Substitutions in a minibinder against a DUF6932 family protein

The target was a DUF6932 family protein from Flavobacteriaceae, or possibly one domain of it.

Target sequence: MIKFDKYGNPQPPGVVNIQLADFKLVFVDNFGTSKTRTLIFEKYEGYVTDFKNQINNEFDHWLNGSYSTKKENPNDIDLINIVNFSEELNSKQNELRSFLTVGGSKEKYLVDGYFIPVYEKNDPRYVITEHWLNHWADFFGRDRNDRQKTLFEVTFD

Starting binder sequence: SFQDYKRKGQLAPITKLAVDQAEFARMRRALRAQRRAARAAAGEPDDDDDDDDIDDEVQRELRRRQ

This is the structural model for those sequences.
């Protein structure tokens, strides 16, 4: 199912869709000796629930960082919230900030969080969506030594 | 163009927040790389635990630029 390279990074490079249950099986259930992964995942589940209730009930996550590797004891889970732009989302910028690293999400949820607003292709701002999707796929699709790895996409609808 | 939309004073609040977080990510990565290089030059182990203050330092620099 998920293959790891000799550095402990998941393969192939790029964005790969996965069910959350399968992600949990590989990165939580199969790490029975980890001191950190279970608590982080529980906090992440709370993050997902709160995001659904406070921001938007439909979104994707791109899961990355050391949590999505063979590292035994990661300290957080890294993710990007991918959310359709709307004037409702725009009105919730203060609430959204609490789900982001710049707003303290690591302290509250053990989540190193980012977001991308997705504009429709016919919106003049669609160039922003294209830029950020390409940027974050490249930026987070690598470990700290620039080795390429999988970004896991989970859909919440 | 994308460069035209990057100017913070002309962006919707949510888009401005997206730009600010990207600057945070770039600064943090650069600072982490700098600190790793300094540890290597000092002969110290490449410990993957980042310095606890790195996010606070990046946040302070971002606030100064506001």
């Amino acid at each position: 199912m998920i293959k790891f390279d000799k550095y402990g990074n998941p393969q192939p490079p790029g964005v790969v869709n996965i069910q959350l249950a399968d992600f949990k099986l590989v990165f939580v259930d199969n790490f029975g000796t980890s001191k950190t992964r279970t608590l982080i995942f529980e906090k992440y589940e709370g993050y997902v629930t709160d995001f659904k209730n406070q921001i938007n009930n439909e979104f994707d996550h791109w899961l990355n960082g050391s949590y999505s590797t063979k590292k035994e004891n990661p300290n957080d889970i890294d993710l990007i919230n991918i959310v359709n732009f709307s004037e409702e989302l725009n009105s919730k910028q203060n609430e959204l900030r609490s789900f982001l690293t710049v707003g303290g999400s690591k302290e509250k949820y053990l989540v190193d969080g980012y977001f991308i607003p997705v504009y429709e292709k016919n919106d003049p701002r669609y160039v922003i969506t294209e830029h950020w999707l390409n940027h974050w796929a490249d930026f987070f699709g690598r470990d700290r030594n620039d080795r390429q790895k999988t970004l896991f996409e989970v859909t919440f609808d | 163009s994308f460069q035209d939309y990057k100017r913070k004073g002309q962006l919707a609040p949510i888009t401005k927040l997206a730009v600010d977080q990207a600057e945070f990510a770039r600064m943090r990565r650069a600072l982490r790389a700098q600190r790793r290089a300094a540890r290597a030059a000092a002969g110290e182990p490449d410990d993957d635990d980042d310095d606890d203050d790195i996010d606070d330092e990046v946040q302070r620099e971002l606030r100064r630029r506001q």

Every structure here was computed, and every verdict on binding was drawn from those predicted interfaces, with nothing measured.

Trial 1 made the substitution D48->A in a binder loop, where the aspartate had formed a salt bridge with target K71. The change was predicted to be tolerated, and the starting design remained the running best. The alanine gave up the bridge and only grazed target R144, which suggested that this charge pair contributed little by itself.

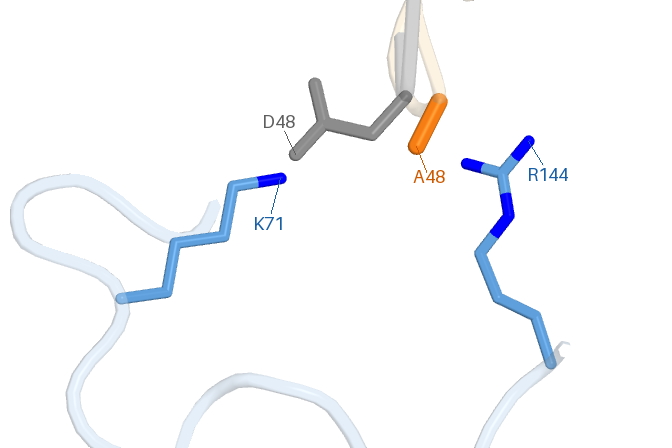
Binder D48->A beside target K71 and R144, with the old side chain gray, the new one orange and the target's residues blue. Each close-up shows one of several predicted models, with close polar atoms joined by dashes; some don't hold up in repeat predictions, and the text doesn't count them.

In trial 2, T15->G removed a side chain in the binder's second helix that had hydrogen bonded to target Y119. This was predicted to be advantageous, and G15 entered the running best. The glycine made no lasting contact, while binder P13 came to rest against target N90 and binder I14 left target L96. Removing the threonine may have let this end of the helix settle differently.

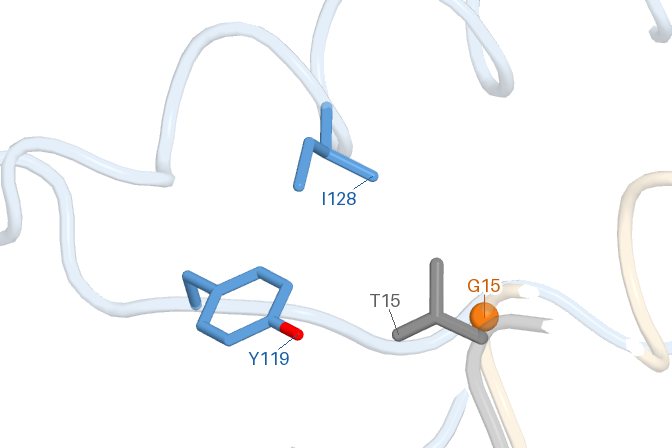
Binder T15->G, shown with target Y119 and I128.

Trial 3 tested F2->R in the binder's first helix, where the phenylalanine had lain against target I128, H131 and W132. The prediction was that it would be tolerated, and the running best stood. The arginine found no stable partner, and binder Y5 lost touch with target R125 and V127. Since so much could go at little apparent cost, this patch was probably a secondary part of the interface.

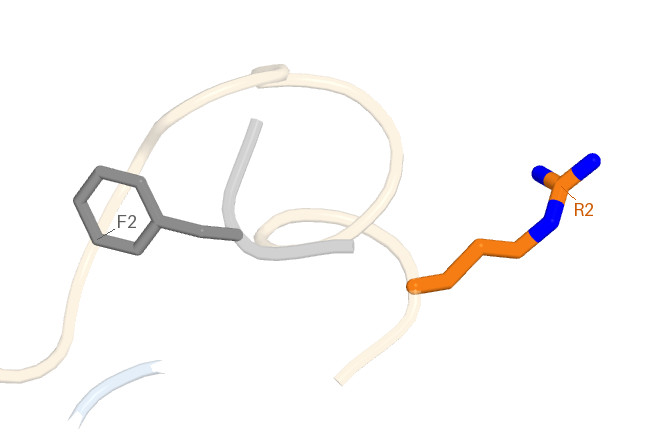
Binder F2->R, with the old binder laid onto the new pose and no target residue near enough to be drawn.

Trial 4 combined F2->L with R36->Q. Binder F2 had touched target I128, H131 and W132, while binder R36, in the second helix, had leaned against target R144 despite their shared positive charge. Together the substitutions were predicted to be damaging, and neither was kept. The leucine still reached H131 and W132, and the glutamine merely brushed target R144 and N145. Because position 2 had accepted arginine, the change at 36 was the likelier cause, although the pair was not separated.

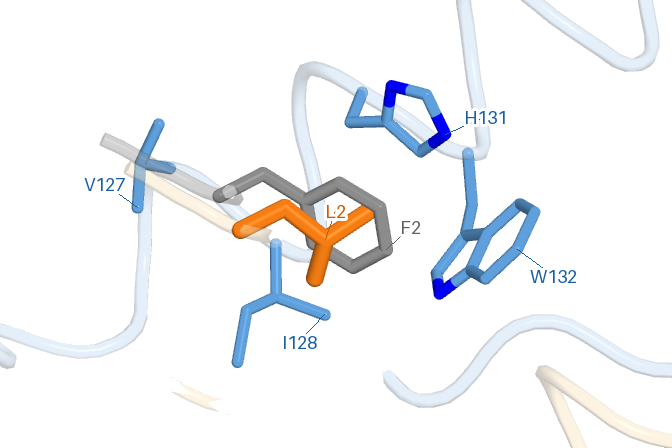
Binder F2->L, shown with target V127, I128, H131 and W132.

Trial 5 paired F24->M with R29->T in the binder's second helix. F24 had covered target T101 and V102, and R29 had lain along target F139 and hydrogen bonded to its backbone. This pair was predicted to be severely damaging and was dropped. The methionine kept the same partners, whereas the threonine hardly reached F139. A flexible chain may have been a poor stand-in for a flat ring, or contact with F139 may have mattered; neither substitution could be blamed alone.

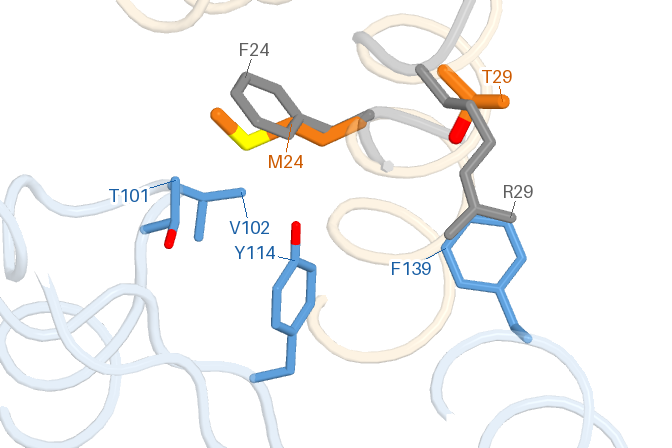
Binder F24->M and R29->T, shown with target T101, V102, Y114 and F139.

Trial 6 made I14->Y near the start of the binder's second helix. The isoleucine had sat among target F85, L89, N90, Q93 and F115, with its backbone hydrogen bonded to N90. Tyrosine was predicted to be damaging, so I14 stayed. The ring added contacts with target L96 and P117 and hydrogen bonds to the backbone of L89 and N90, but binder A18 lost target F115 and binder V19 lost target W132. The larger residue probably disturbed the seating of the helix.

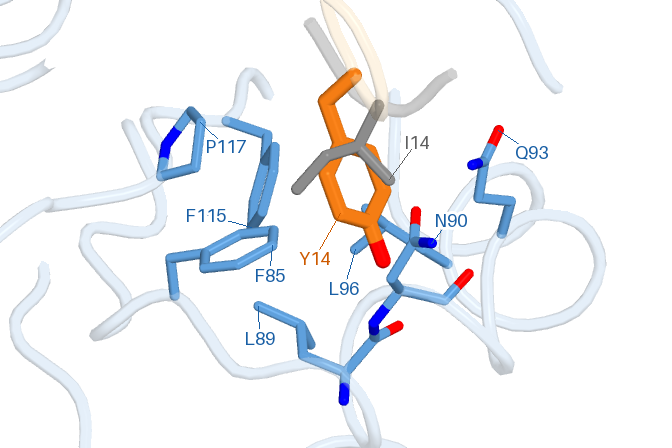
Binder I14->Y among target F85, L89, N90, Q93, L96, F115 and P117.

Trial 7 brought together P13->D and R28->I. Binder P13 had touched target N90. Binder R28, though near the positive target K106, had formed a salt bridge with target D112 and a hydrogen bond with target Y114. The combination was predicted to be severely damaging and was discarded. The binder could not be placed reliably, so no new contacts could be read. Isoleucine cannot make the arginine's polar bonds, and aspartate lacks proline's rigidity, but either explanation remained conjecture.

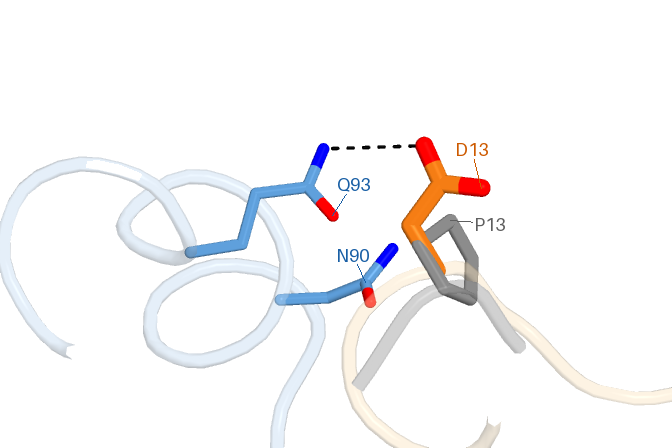
Binder P13->D, shown with target N90 and Q93.

The substitutions in trial 8 were Y5->F and R36->E. Binder Y5 had rested on target R125, V127 and I128, with a hydrogen bond to the backbone of P124 in the starting design, and binder R36 had lain against target R144. The two were predicted to be damaging together, leaving the running best unchanged. The phenylalanine stayed on the same patch, without a hydroxyl. The glutamate formed a salt bridge with R144, but binder D46 lost its own, so the new pair may only have displaced an existing one. The share of each substitution was unresolved.

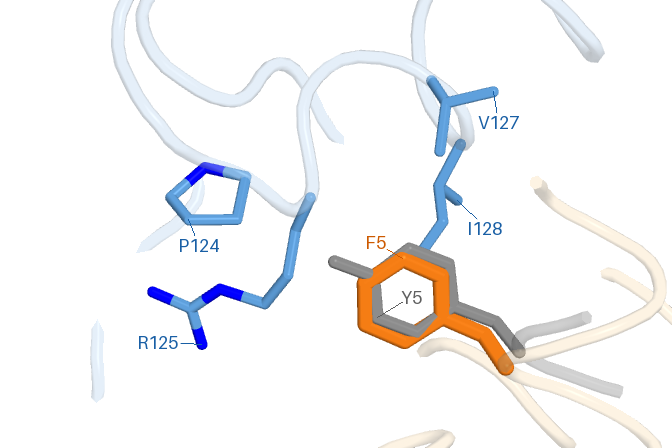
Binder Y5->F, shown with target P124, R125, V127 and I128.

Trial 9 introduced D20->Y in the binder's second helix, where the aspartate had no consistent contact with the target. The substitution was predicted to be advantageous and was carried forward with G15. The tyrosine lay against target V102, as binder Q59 now did too, although binder F2, Y5 and I14 each lost some contact. Covering a hydrophobic valine with an aromatic ring was the likely benefit.

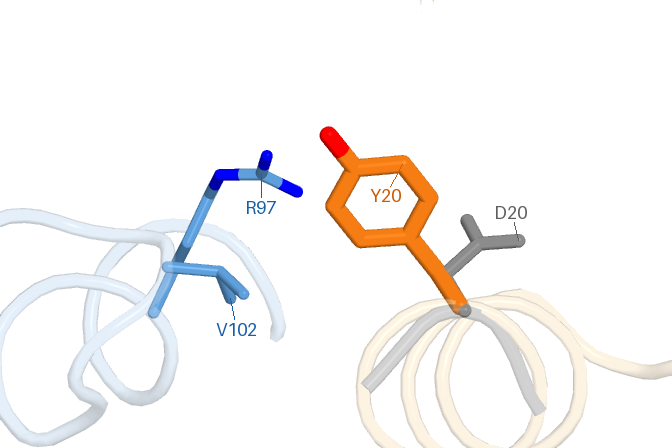
Binder D20->Y, shown with target R97 and V102.

Trial 10 joined A12->S to R29->D. Binder A12, in the loop before the second helix, had only grazed target N90, and binder R29 had touched target F139 and hydrogen bonded to its backbone. Predicted to be advantageous as a pair, both joined the running best. The serine lightly touched target F85, N90 and Y119, the aspartate kept contact with F139 without the hydrogen bond, and binder F2, Y5 and I14 regained the contacts lost in trial 9. Neither substitution could take sole credit, but that hydrogen bond appeared dispensable, making its loss an unlikely explanation for trial 5.

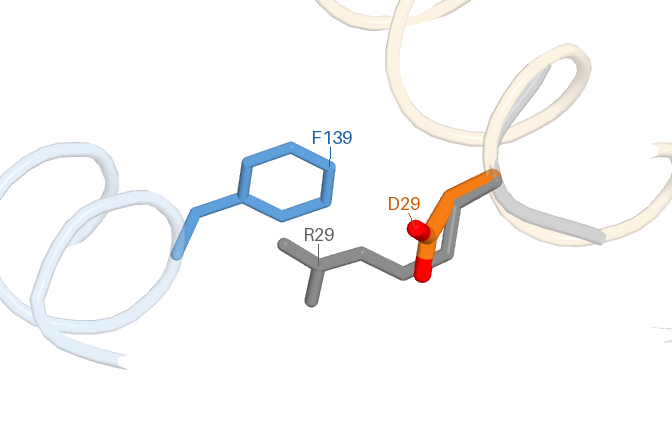
Binder R29->D beside target F139.

In trial 11, D46->E lengthened a binder loop side chain that had formed a salt bridge with target R144. It was predicted to be tolerated and was not adopted. The glutamate kept the bridge and also lay against the arginine. A flexible loop could presumably present either acid about equally well.

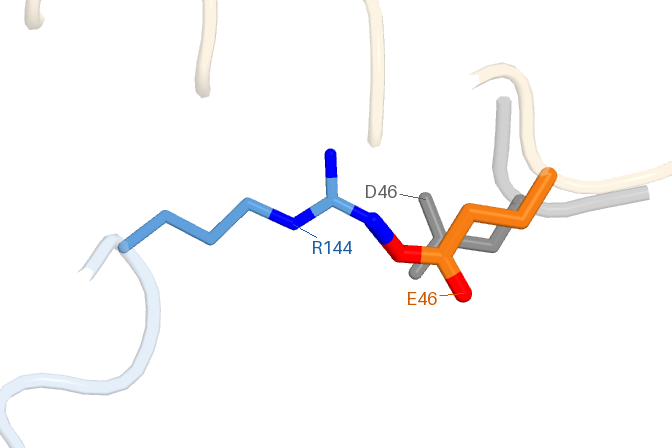
Binder D46->E beside target R144.

Trial 12 made R36->P, replacing the binder arginine that had leaned on target R144. The prediction marked this as damaging, and R36 was retained. The proline had no lasting target contact, and the following loop shifted: binder P45 met target T69 and K71, binder D48 lost its salt bridges to target K71 and R144, and binder D49 lost its hydrogen bond to target N75. Proline may have distorted the helix. Since the designs with glutamine or glutamate here had also fared worse, the arginine itself may have been useful.

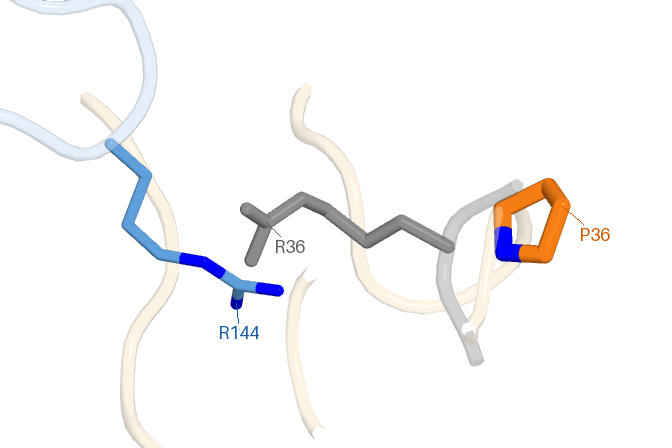
Binder R36->P, shown with target R144.

Trial 13 tested Q21->E in the binder's second helix. The glutamine had nestled against target Y114, F115 and W136 and hydrogen bonded to the backbone of F115. Despite the similar shape, glutamate was predicted to be severely damaging and was rejected. It kept a hydrogen bond to that backbone and contact with Y114, but traded its other aromatic neighbors for target L100 and V102, while binder A22 lost W136. The likely cost was burying a negative charge in hydrophobic surroundings.

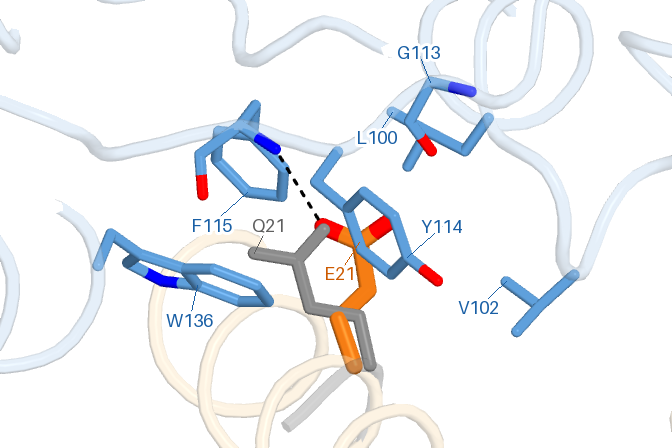
Binder Q21->E among target L100, V102, G113, Y114, F115 and W136.

Trial 14 made L17->R, one helical turn earlier, where the binder's leucine had rested on target L100 and F115. A severely damaging effect was predicted, so the leucine stayed. The arginine still touched both residues but brought its positive charge near target R97, and binder I14, Q21 and A22 lost target L89, W136 and W132, respectively. Repulsion and a poor fit to a hydrophobic site probably both contributed.

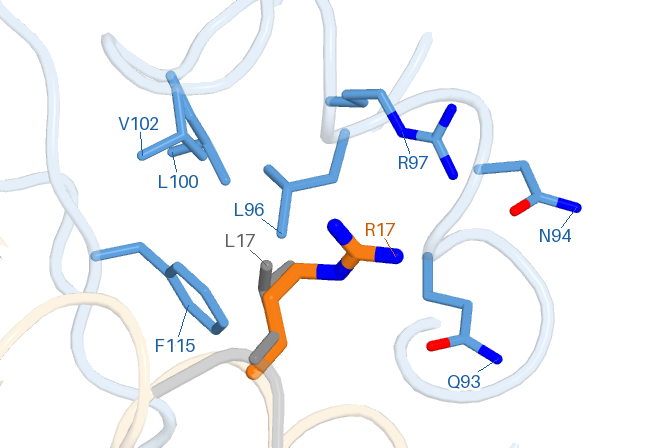
Binder L17->R, shown with target Q93, N94, L96, R97, L100, V102 and F115.

Trial 15 combined L17->T with D49->R. Binder L17 had contacted target L100 and F115, and binder D49, in the loop, had formed a salt bridge with target K71 and a hydrogen bond with target N75. These substitutions were predicted to be severely damaging and were set aside. The threonine kept F115 and hydrogen bonded to target Q93 but no longer reached L100, and the arginine had no stable partner. The result fitted a need for a sizable hydrophobic residue at 17, though the charge reversal at 49 could also have been responsible.

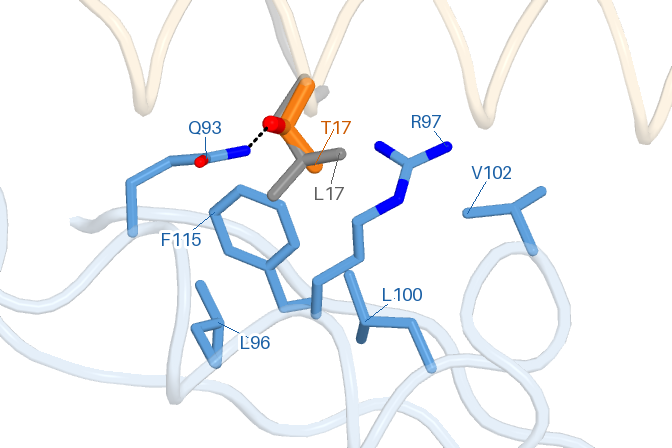
Binder L17->T, shown with target Q93, L96, R97, L100, V102 and F115.

Trial 16 returned to I14->Y, now in a binder carrying S12, Y20 and D29. The isoleucine had touched target F85, L89, N90, Q93, F115 and P117. Once more the substitution was predicted to be damaging, and it was not kept. The tyrosine reached target L96 and hydrogen bonded to the backbone of L89 and Q93, but left F85, while binder F2 lost target I128 and W132. Here too, extra bulk seemed to unsettle contacts elsewhere.

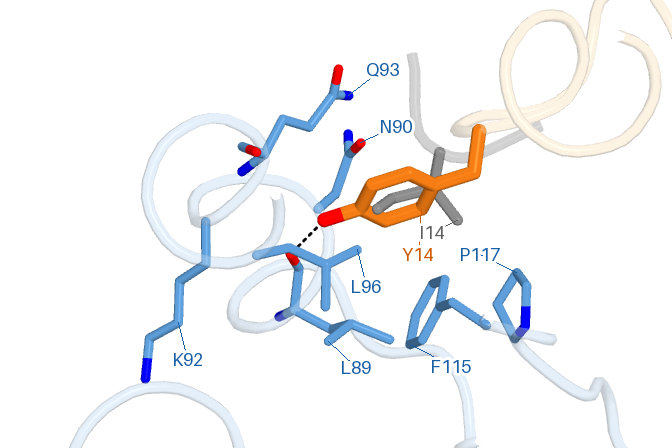
Binder I14->Y among target L89, N90, K92, Q93, L96, F115 and P117.

The best design overall came from trial 10 and carried A12->S, T15->G, D20->Y and R29->D. Its interface was modelled with confidence, and the combined changes were predicted to be strongly advantageous relative to the start.

Final binder sequence: SFQDYKRKGQLSPIGKLAVYQAEFARMRDALRAQRRAARAAAGEPDDDDDDDDIDDEVQRELRRRQ

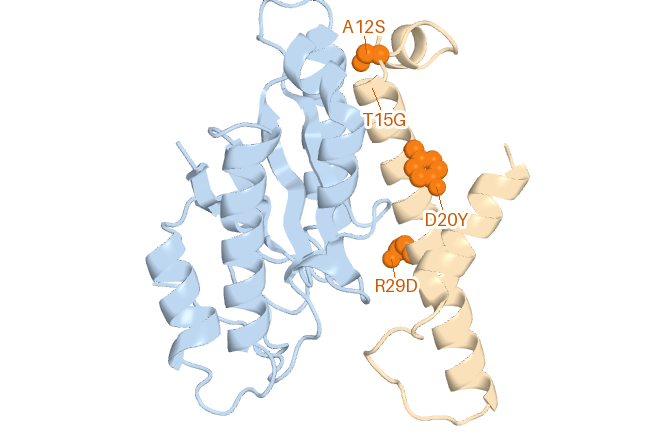
The whole final complex, with the target pale blue, the binder pale orange and the side chains that differ from the start as orange spheres.

The predictions favored an interface carried by the binder's second helix. They preferred isoleucine to tyrosine at 14, against target F85, L89 and F115; hydrophobic leucine at 17, against target L100 and F115; and neutral glutamine at 21, bonded to the backbone of target F115. Glycine at 15 and an aromatic ring at 20, over target V102, each helped separately, while S12 and D29 were supported only as a pair. Binder P13, F24 and R28, the last paired with target D112, appeared worth keeping, although each was changed only alongside another residue. Binder positions 2, 46 and 48 were more forgiving, and the acidic loop suited target K71 and R144 without needing every salt bridge. The predictions disfavored arginine at 17, glutamate at 21, tyrosine's bulk at 14 and proline at 36, where no design lacking the original arginine matched the running best.